Editing a minibinder against human galectin-16

The target is human galectin-16, a member of the galectin family, whose proteins share a beta-sandwich fold. The site considered here consists mostly of loops and offers a mix of charged and nonpolar side chains.

Target sequence: MSFLTVPYKLPVSLSVGSCVIIKGTLIDSSINEPQLQVDFYTEMNEDSEIAFHLRVHLGRRVVMNSREFGIWMLEENLHYVPFEDGKPFDLRIYVCHNEYEVKVNGEYIYAFVHRIPPSYVKMIQVWRDVSLDSVLVNNGRR

Starting binder, 69 residues: GKKDIHAVALPVETEDDGTRNYLLILFVTDKDGNVEYVDVPFSAPADDSIFDANEYRRPALKEARAKIN

Every structure here is modeled, and every verdict on binding is a prediction drawn from those models, with nothing measured. Each step edits the baseline, meaning the best design so far, and is compared with it.

Q: Step 1. Is binding to the target enhanced by the R65G variant?

A: No, predicted binding is essentially unaltered. The edit strips a long, positive side chain from the binder's helix. Neither version settles into a reliable position on the target, so there are no contacts to compare. The starting design remains the baseline.

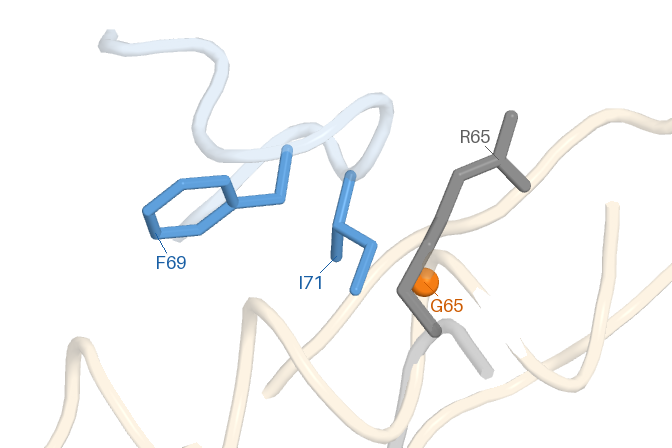
R65G near target Phe69 and Ile71, with the old binder laid onto the new pose, the old side chain gray, the new residue orange and target residues blue. Only one of the repeated predictions is pictured each time, with dashes for its possible hydrogen bonds; the description keeps to bonds found in a majority of the models.

Q: Step 2. Does L61H leave the prospects for binding unchanged?

A: Yes, the prediction is just as poor. A more polar histidine replaces leucine on the binder's helix, and the model still cannot place the binder with confidence. A tie like this says little about the position, and the edit is dropped.

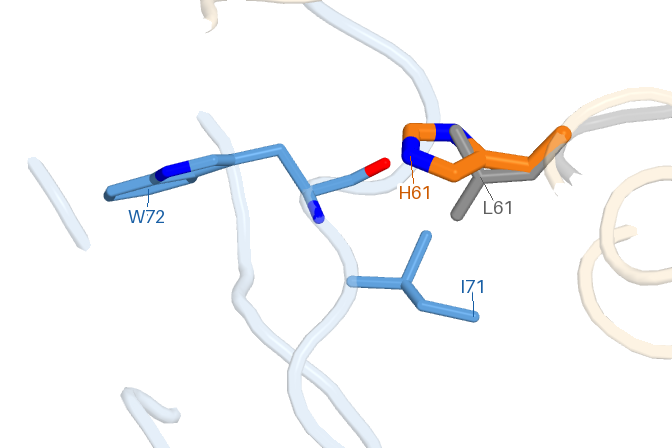
L61H near target Ile71 and Trp72, with the old binder overlaid on the new pose.

Q: Step 3. Judge the variant with D4E, D47G and F51Y: does binding to the target drop?

A: No, predicted binding climbs. The binder now adopts a credible pose, with its loop residue Tyr51 resting against target His114. Binder Glu4, in the first strand, and Gly47, in a loop, make no lasting contact. Tyrosine keeps the aromatic ring and adds a hydroxyl, which may suit a partly polar surface, but no edit is tested alone. All three enter the baseline.

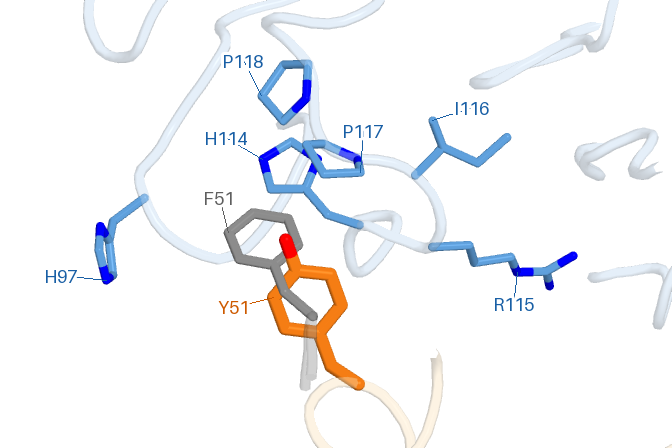
F51Y with target His97, His114, Arg115, Ile116, Pro117 and Pro118.

Q: Step 4. Do E13G, D52V and N54R reduce the binder's affinity for the target?

A: No, predicted affinity increases. On the binder's helix, Asn54 only grazes target His114 and Arg115, whereas the longer, positive Arg54 forms a salt bridge with target Glu49 and lies against Ile116 and Tyr120. Binder positions 13 and 52 have no stable partner before or after.

Elsewhere, binder Ile50 gains target His114 and Pro117, binder Tyr51 moves from His114 to Pro117, and binder Ile5 loses its hold on target Ile71 and Trp72. The salt bridge is a plausible cause of the gain, though removing two negative charges could also help. The three edits are carried forward together.

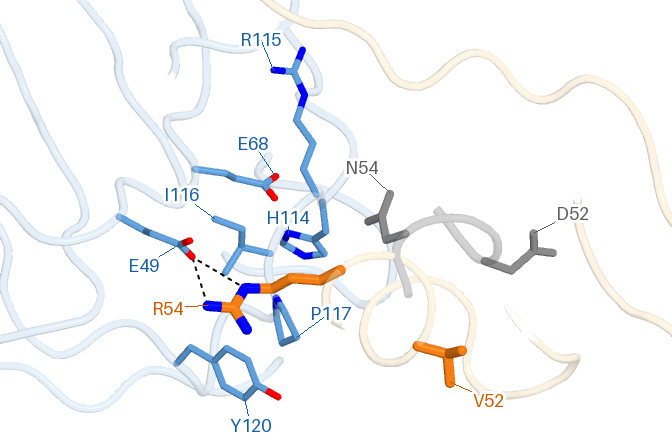
N54R and D52V with target Glu49, Glu68, His114, Arg115, Ile116, Pro117 and Tyr120.

Q: Step 5. Briefly: R58N and binding?

A: It severely impairs predicted binding. Arg58, a helical turn beyond binder Arg54, also forms a salt bridge with target Glu49. With asparagine there, the binder has no dependable pose, probably because a short, neutral side chain cannot replace that charge pairing. The baseline keeps Arg58.

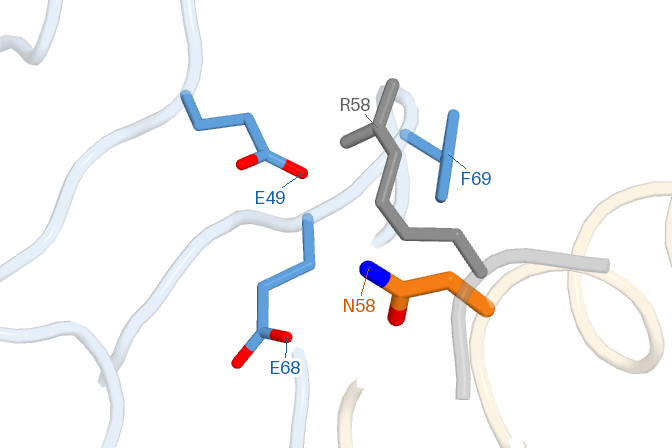
R58N with target Glu49, Glu68 and Phe69.

Q: Step 6. Does A7Y improve complementarity at the interface with the target?

A: No, modeled binding worsens greatly. Ala7, in the binder's first strand, makes backbone-to-backbone hydrogen bonds with target Trp72 and Leu74 and nestles against Met73. The tyrosine variant cannot be placed reliably. Backbones this close likely leave little room for a large ring, and Ala7 stays.

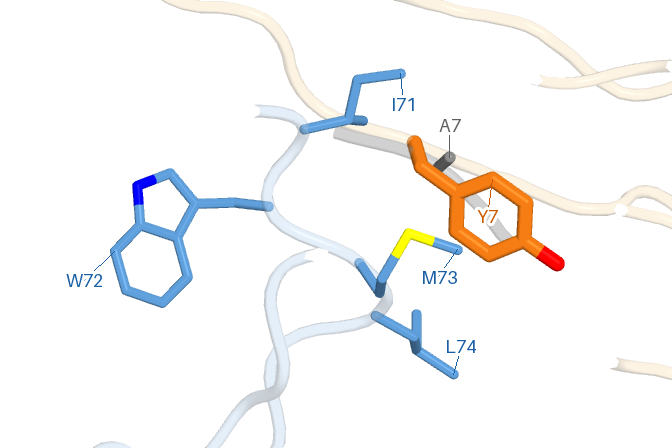
A7Y with target Ile71, Trp72, Met73 and Leu74.

Q: Step 7. Is binding to the target enhanced by the R57M variant?

A: No, predicted binding is sharply diminished. Arg57, on the binder's helix, makes a salt bridge with target Glu68 and a hydrogen bond to the backbone of target Arg115. Methionine is also long and flexible, but its side chain has no charge and donates no hydrogen bond, which may explain why the pose becomes uncertain. The edit is discarded.

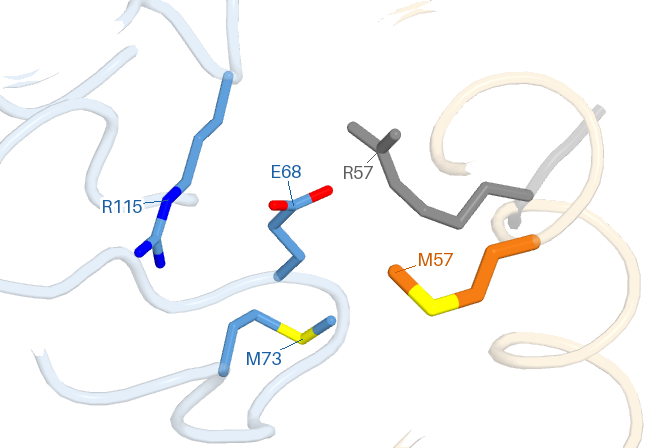
R57M with target Glu68, Met73 and Arg115.

Q: Step 8. Does L61V leave binding intact?

A: No, it badly impairs computed binding. Binder Leu61 reaches from the helix to target Glu68, Phe69 and Met73, and with valine no convincing complex emerges. Valine is nonpolar too, but it is shorter and less suited to helices, so it may fail to fill this patch. Leu61 stays.

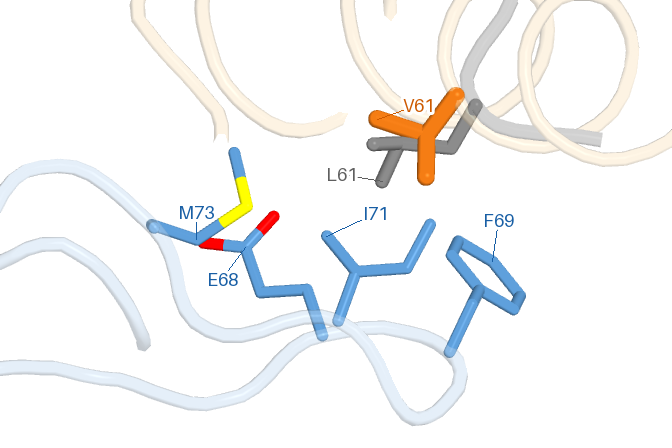
L61V with target Glu68, Phe69, Ile71 and Met73.

Q: Step 9. Judge the D16E variant: does binding to the target drop?

A: No, predicted binding climbs slightly. This binder loop residue grows by one carbon and keeps its negative charge. Neither form engages the target steadily, so the contacts do not explain the small gain. Glu16 joins the baseline.

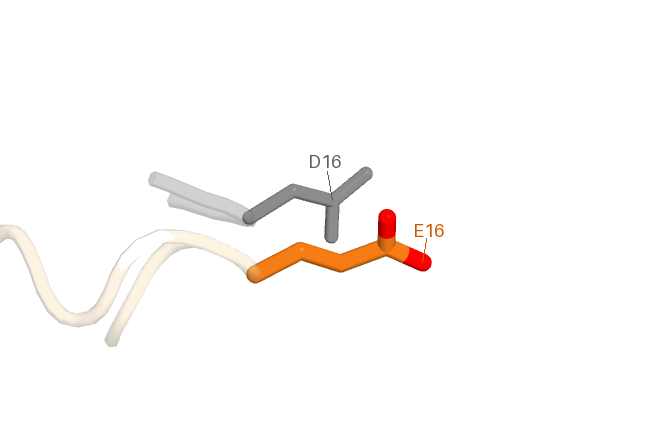
D16E, with no target residue close enough to draw.

Q: Step 10. Does F27K reduce the binder's affinity for the target?

A: Probably yes, modeled affinity seems to decrease. Position 27, in the binder's second strand, has no persistent target contact with either side chain. On the binder's helix, however, Arg65 lets go of target Phe69, while Arg57 gains packing with target Glu68 and Leu61 with Glu68 and Ile71. Trading an aromatic ring for a charge may disturb the binder's own fold and so shift the helix. The baseline keeps Phe27.

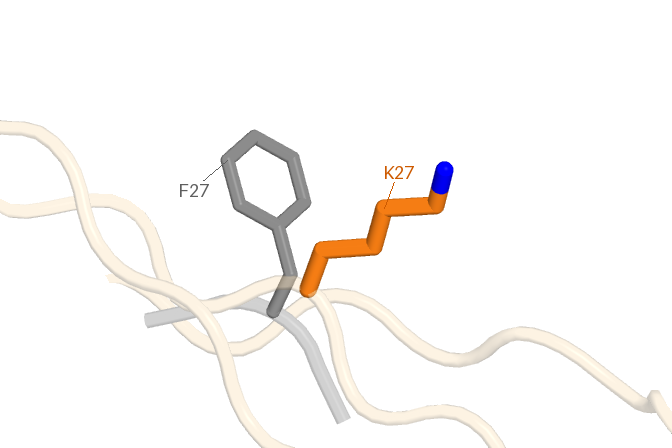
F27K, with no target residue near enough to show.

Q: Step 11. Briefly: A9I and binding?

A: It greatly improves predicted binding. Ala9, in the binder's first strand, has no regular target partner, and the larger Ile9 only brushes target Met73. More changes around it: binder Ile5 regains its backbone hydrogen bond with target Trp72, and binder Tyr51 settles against Met73 and Leu74. Meanwhile binder Ala7 loses its backbone bond to Leu74, and binder Ile50 leaves His114 and Pro117.

Isoleucine favors strands, so it may steady this one and reseat the binder, as its own contact seems too light to explain so large a gain. Ile9 enters the baseline.

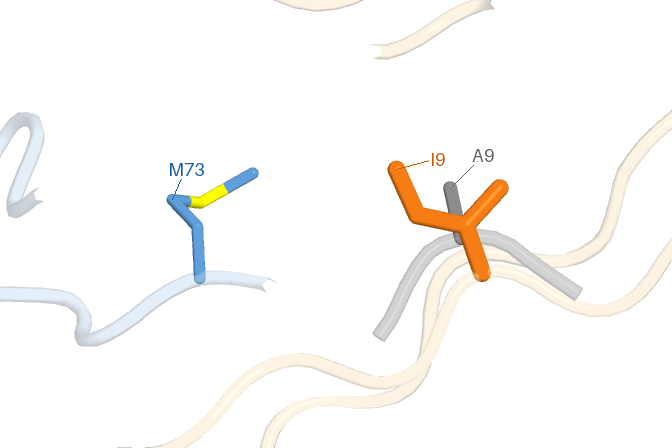
A9I beside target Met73, with the old binder overlaid on the new pose.

Q: Step 12. Do I5V, A7E and R58N improve complementarity at the interface?

A: No, predicted binding worsens greatly. In the baseline, binder Ile5 and Ala7 pair with the backbone of target Trp72 and touch Ile71 and Met73, respectively. Binder Arg58 now bridges target Glu49 and Glu68 and leans on Phe69. The variant, which has no trustworthy pose, shortens one nonpolar side chain, puts a charge in a snug spot and removes those bridges. R58N is harmful alone in step 5, but its share here cannot be separated. None of the edits is kept.

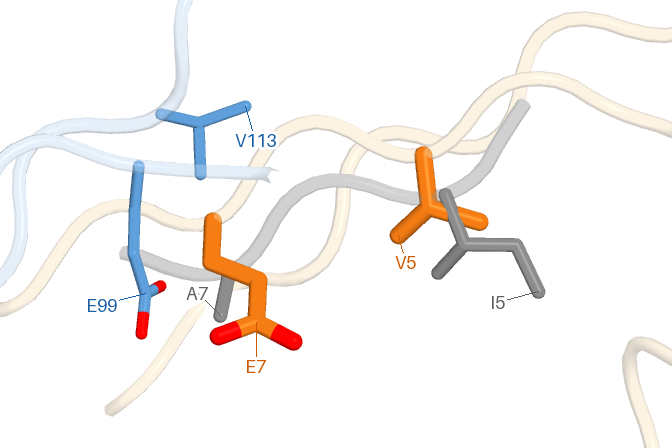
A7E and I5V near target Glu99 and Val113, with the old binder overlaid on the new pose.

Q: Step 13. Is binding to the target enhanced by the R57Y variant?

A: No, computed binding is diminished. Binder Tyr57 hydrogen-bonds to target Glu68 and sits against Glu68 and Met73, but lacks arginine's salt bridge and its bond to the Arg115 backbone. Binder Tyr51 also loses target Met73 and Leu74, while binder Arg54 gives up Pro117 and recovers a salt bridge with Glu49. Together with R57M, this suggests that a neutral side chain falls short here even when it can hydrogen-bond. Arg57 stays.

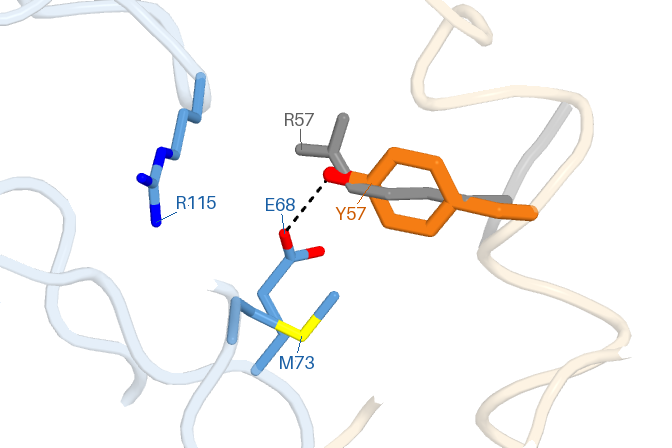
R57Y with target Glu68, Met73 and Arg115.

Q: Step 14. Does I5F leave binding intact?

A: No, it strongly impairs predicted binding. Like isoleucine, binder Phe5 touches target Ile71 and bonds to the Trp72 backbone. The differences lie farther off: binder Tyr51 leaves target Met73 and Leu74 for His114, binder Ile50 picks up Asn98 and His114, and binder Arg54 loses Pro117. The bulkier ring may tilt the binder into a poorer fit. The baseline keeps Ile5.

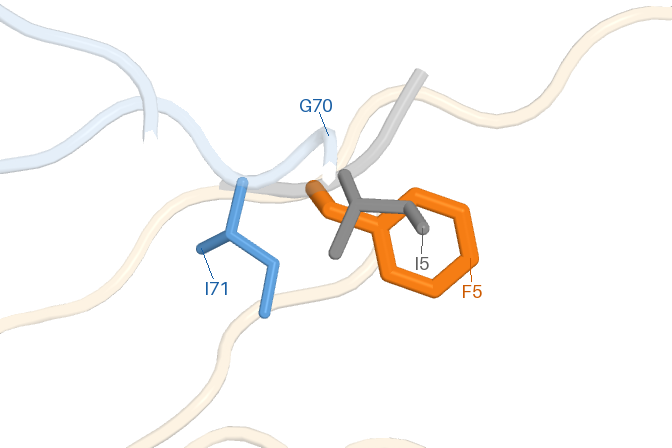
I5F with target Gly70 and Ile71.

Q: Step 15. Judge the variant with I5H, A7L and R65F: does binding to the target drop?

A: Yes, predicted binding drops steeply. Binder Ile5 and Ala7 hold the strand against target Ile71, Trp72 and Met73, while binder Arg65 hydrogen-bonds to the Phe69 backbone and lies across Phe69 and Ile71. After the edits, no clear placement remains. Leucine may crowd the strand, histidine is more polar than isoleucine, and a phenyl ring cannot donate a hydrogen bond, but no single cause is isolated. The baseline is unchanged.

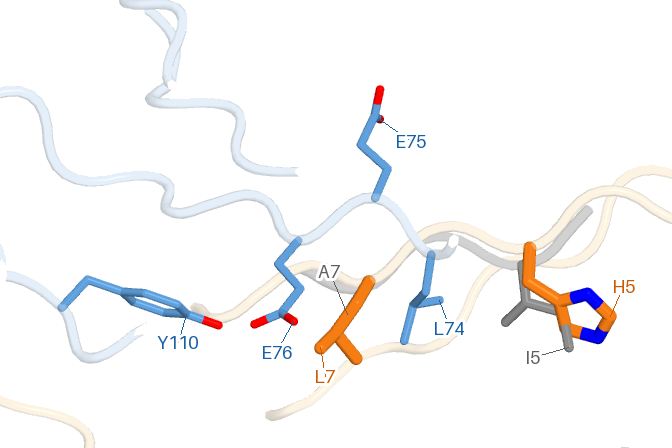
A7L and I5H near target Leu74, Glu75, Glu76 and Tyr110, with the old binder overlaid on the new pose.

The best design overall is the baseline from step 11, carrying D4E, A9I, E13G, D16E, D47G, F51Y, D52V and N54R. It is predicted to bind far better than the start, through a confidently modeled interface.

Final sequence: GKKEIHAVILPVGTEEDGTRNYLLILFVTDKDGNVEYVDVPFSAPAGDSIYVAREYRRPALKEARAKIN

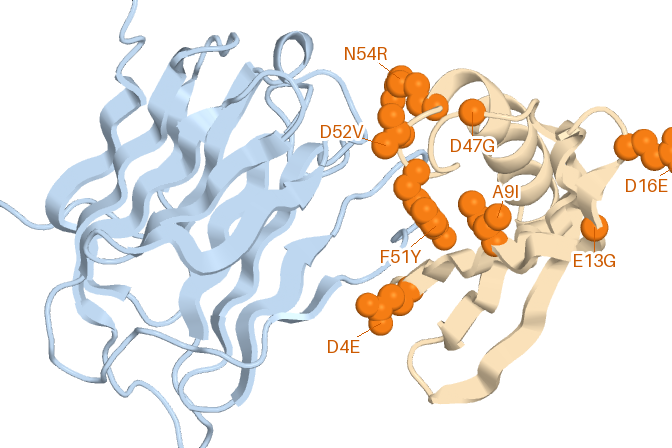
The final complex, with the target pale blue, the binder pale orange and side chains that differ from the start as orange spheres.

The predictions favor a binder that lays a strand along the backbone of target Trp72. That strand does best with isoleucine at position 5 against target Ile71, a small alanine at 7 against Met73, and isoleucine at 9. Around them, binder His6 meets target Trp72, binder Leu26 meets Ile71, and binder Tyr51 covers Met73, Leu74 and Arg115, although none of these three is tested alone.

On the binder's helix, the predictions favor arginines at 54, 57 and 58 facing target Glu49 and Glu68, with the clearest evidence for 57 and 58. Leucine at 61 suits the nonpolar patch of target Phe69, Ile71 and Met73, and binder Lys62 and Arg65 add contacts with Phe69. The modeled results argue against bulky rings at binder positions 5 and 7, neutral replacements at 57 and 58, a shorter side chain at 61 and, less certainly, a charge at 27.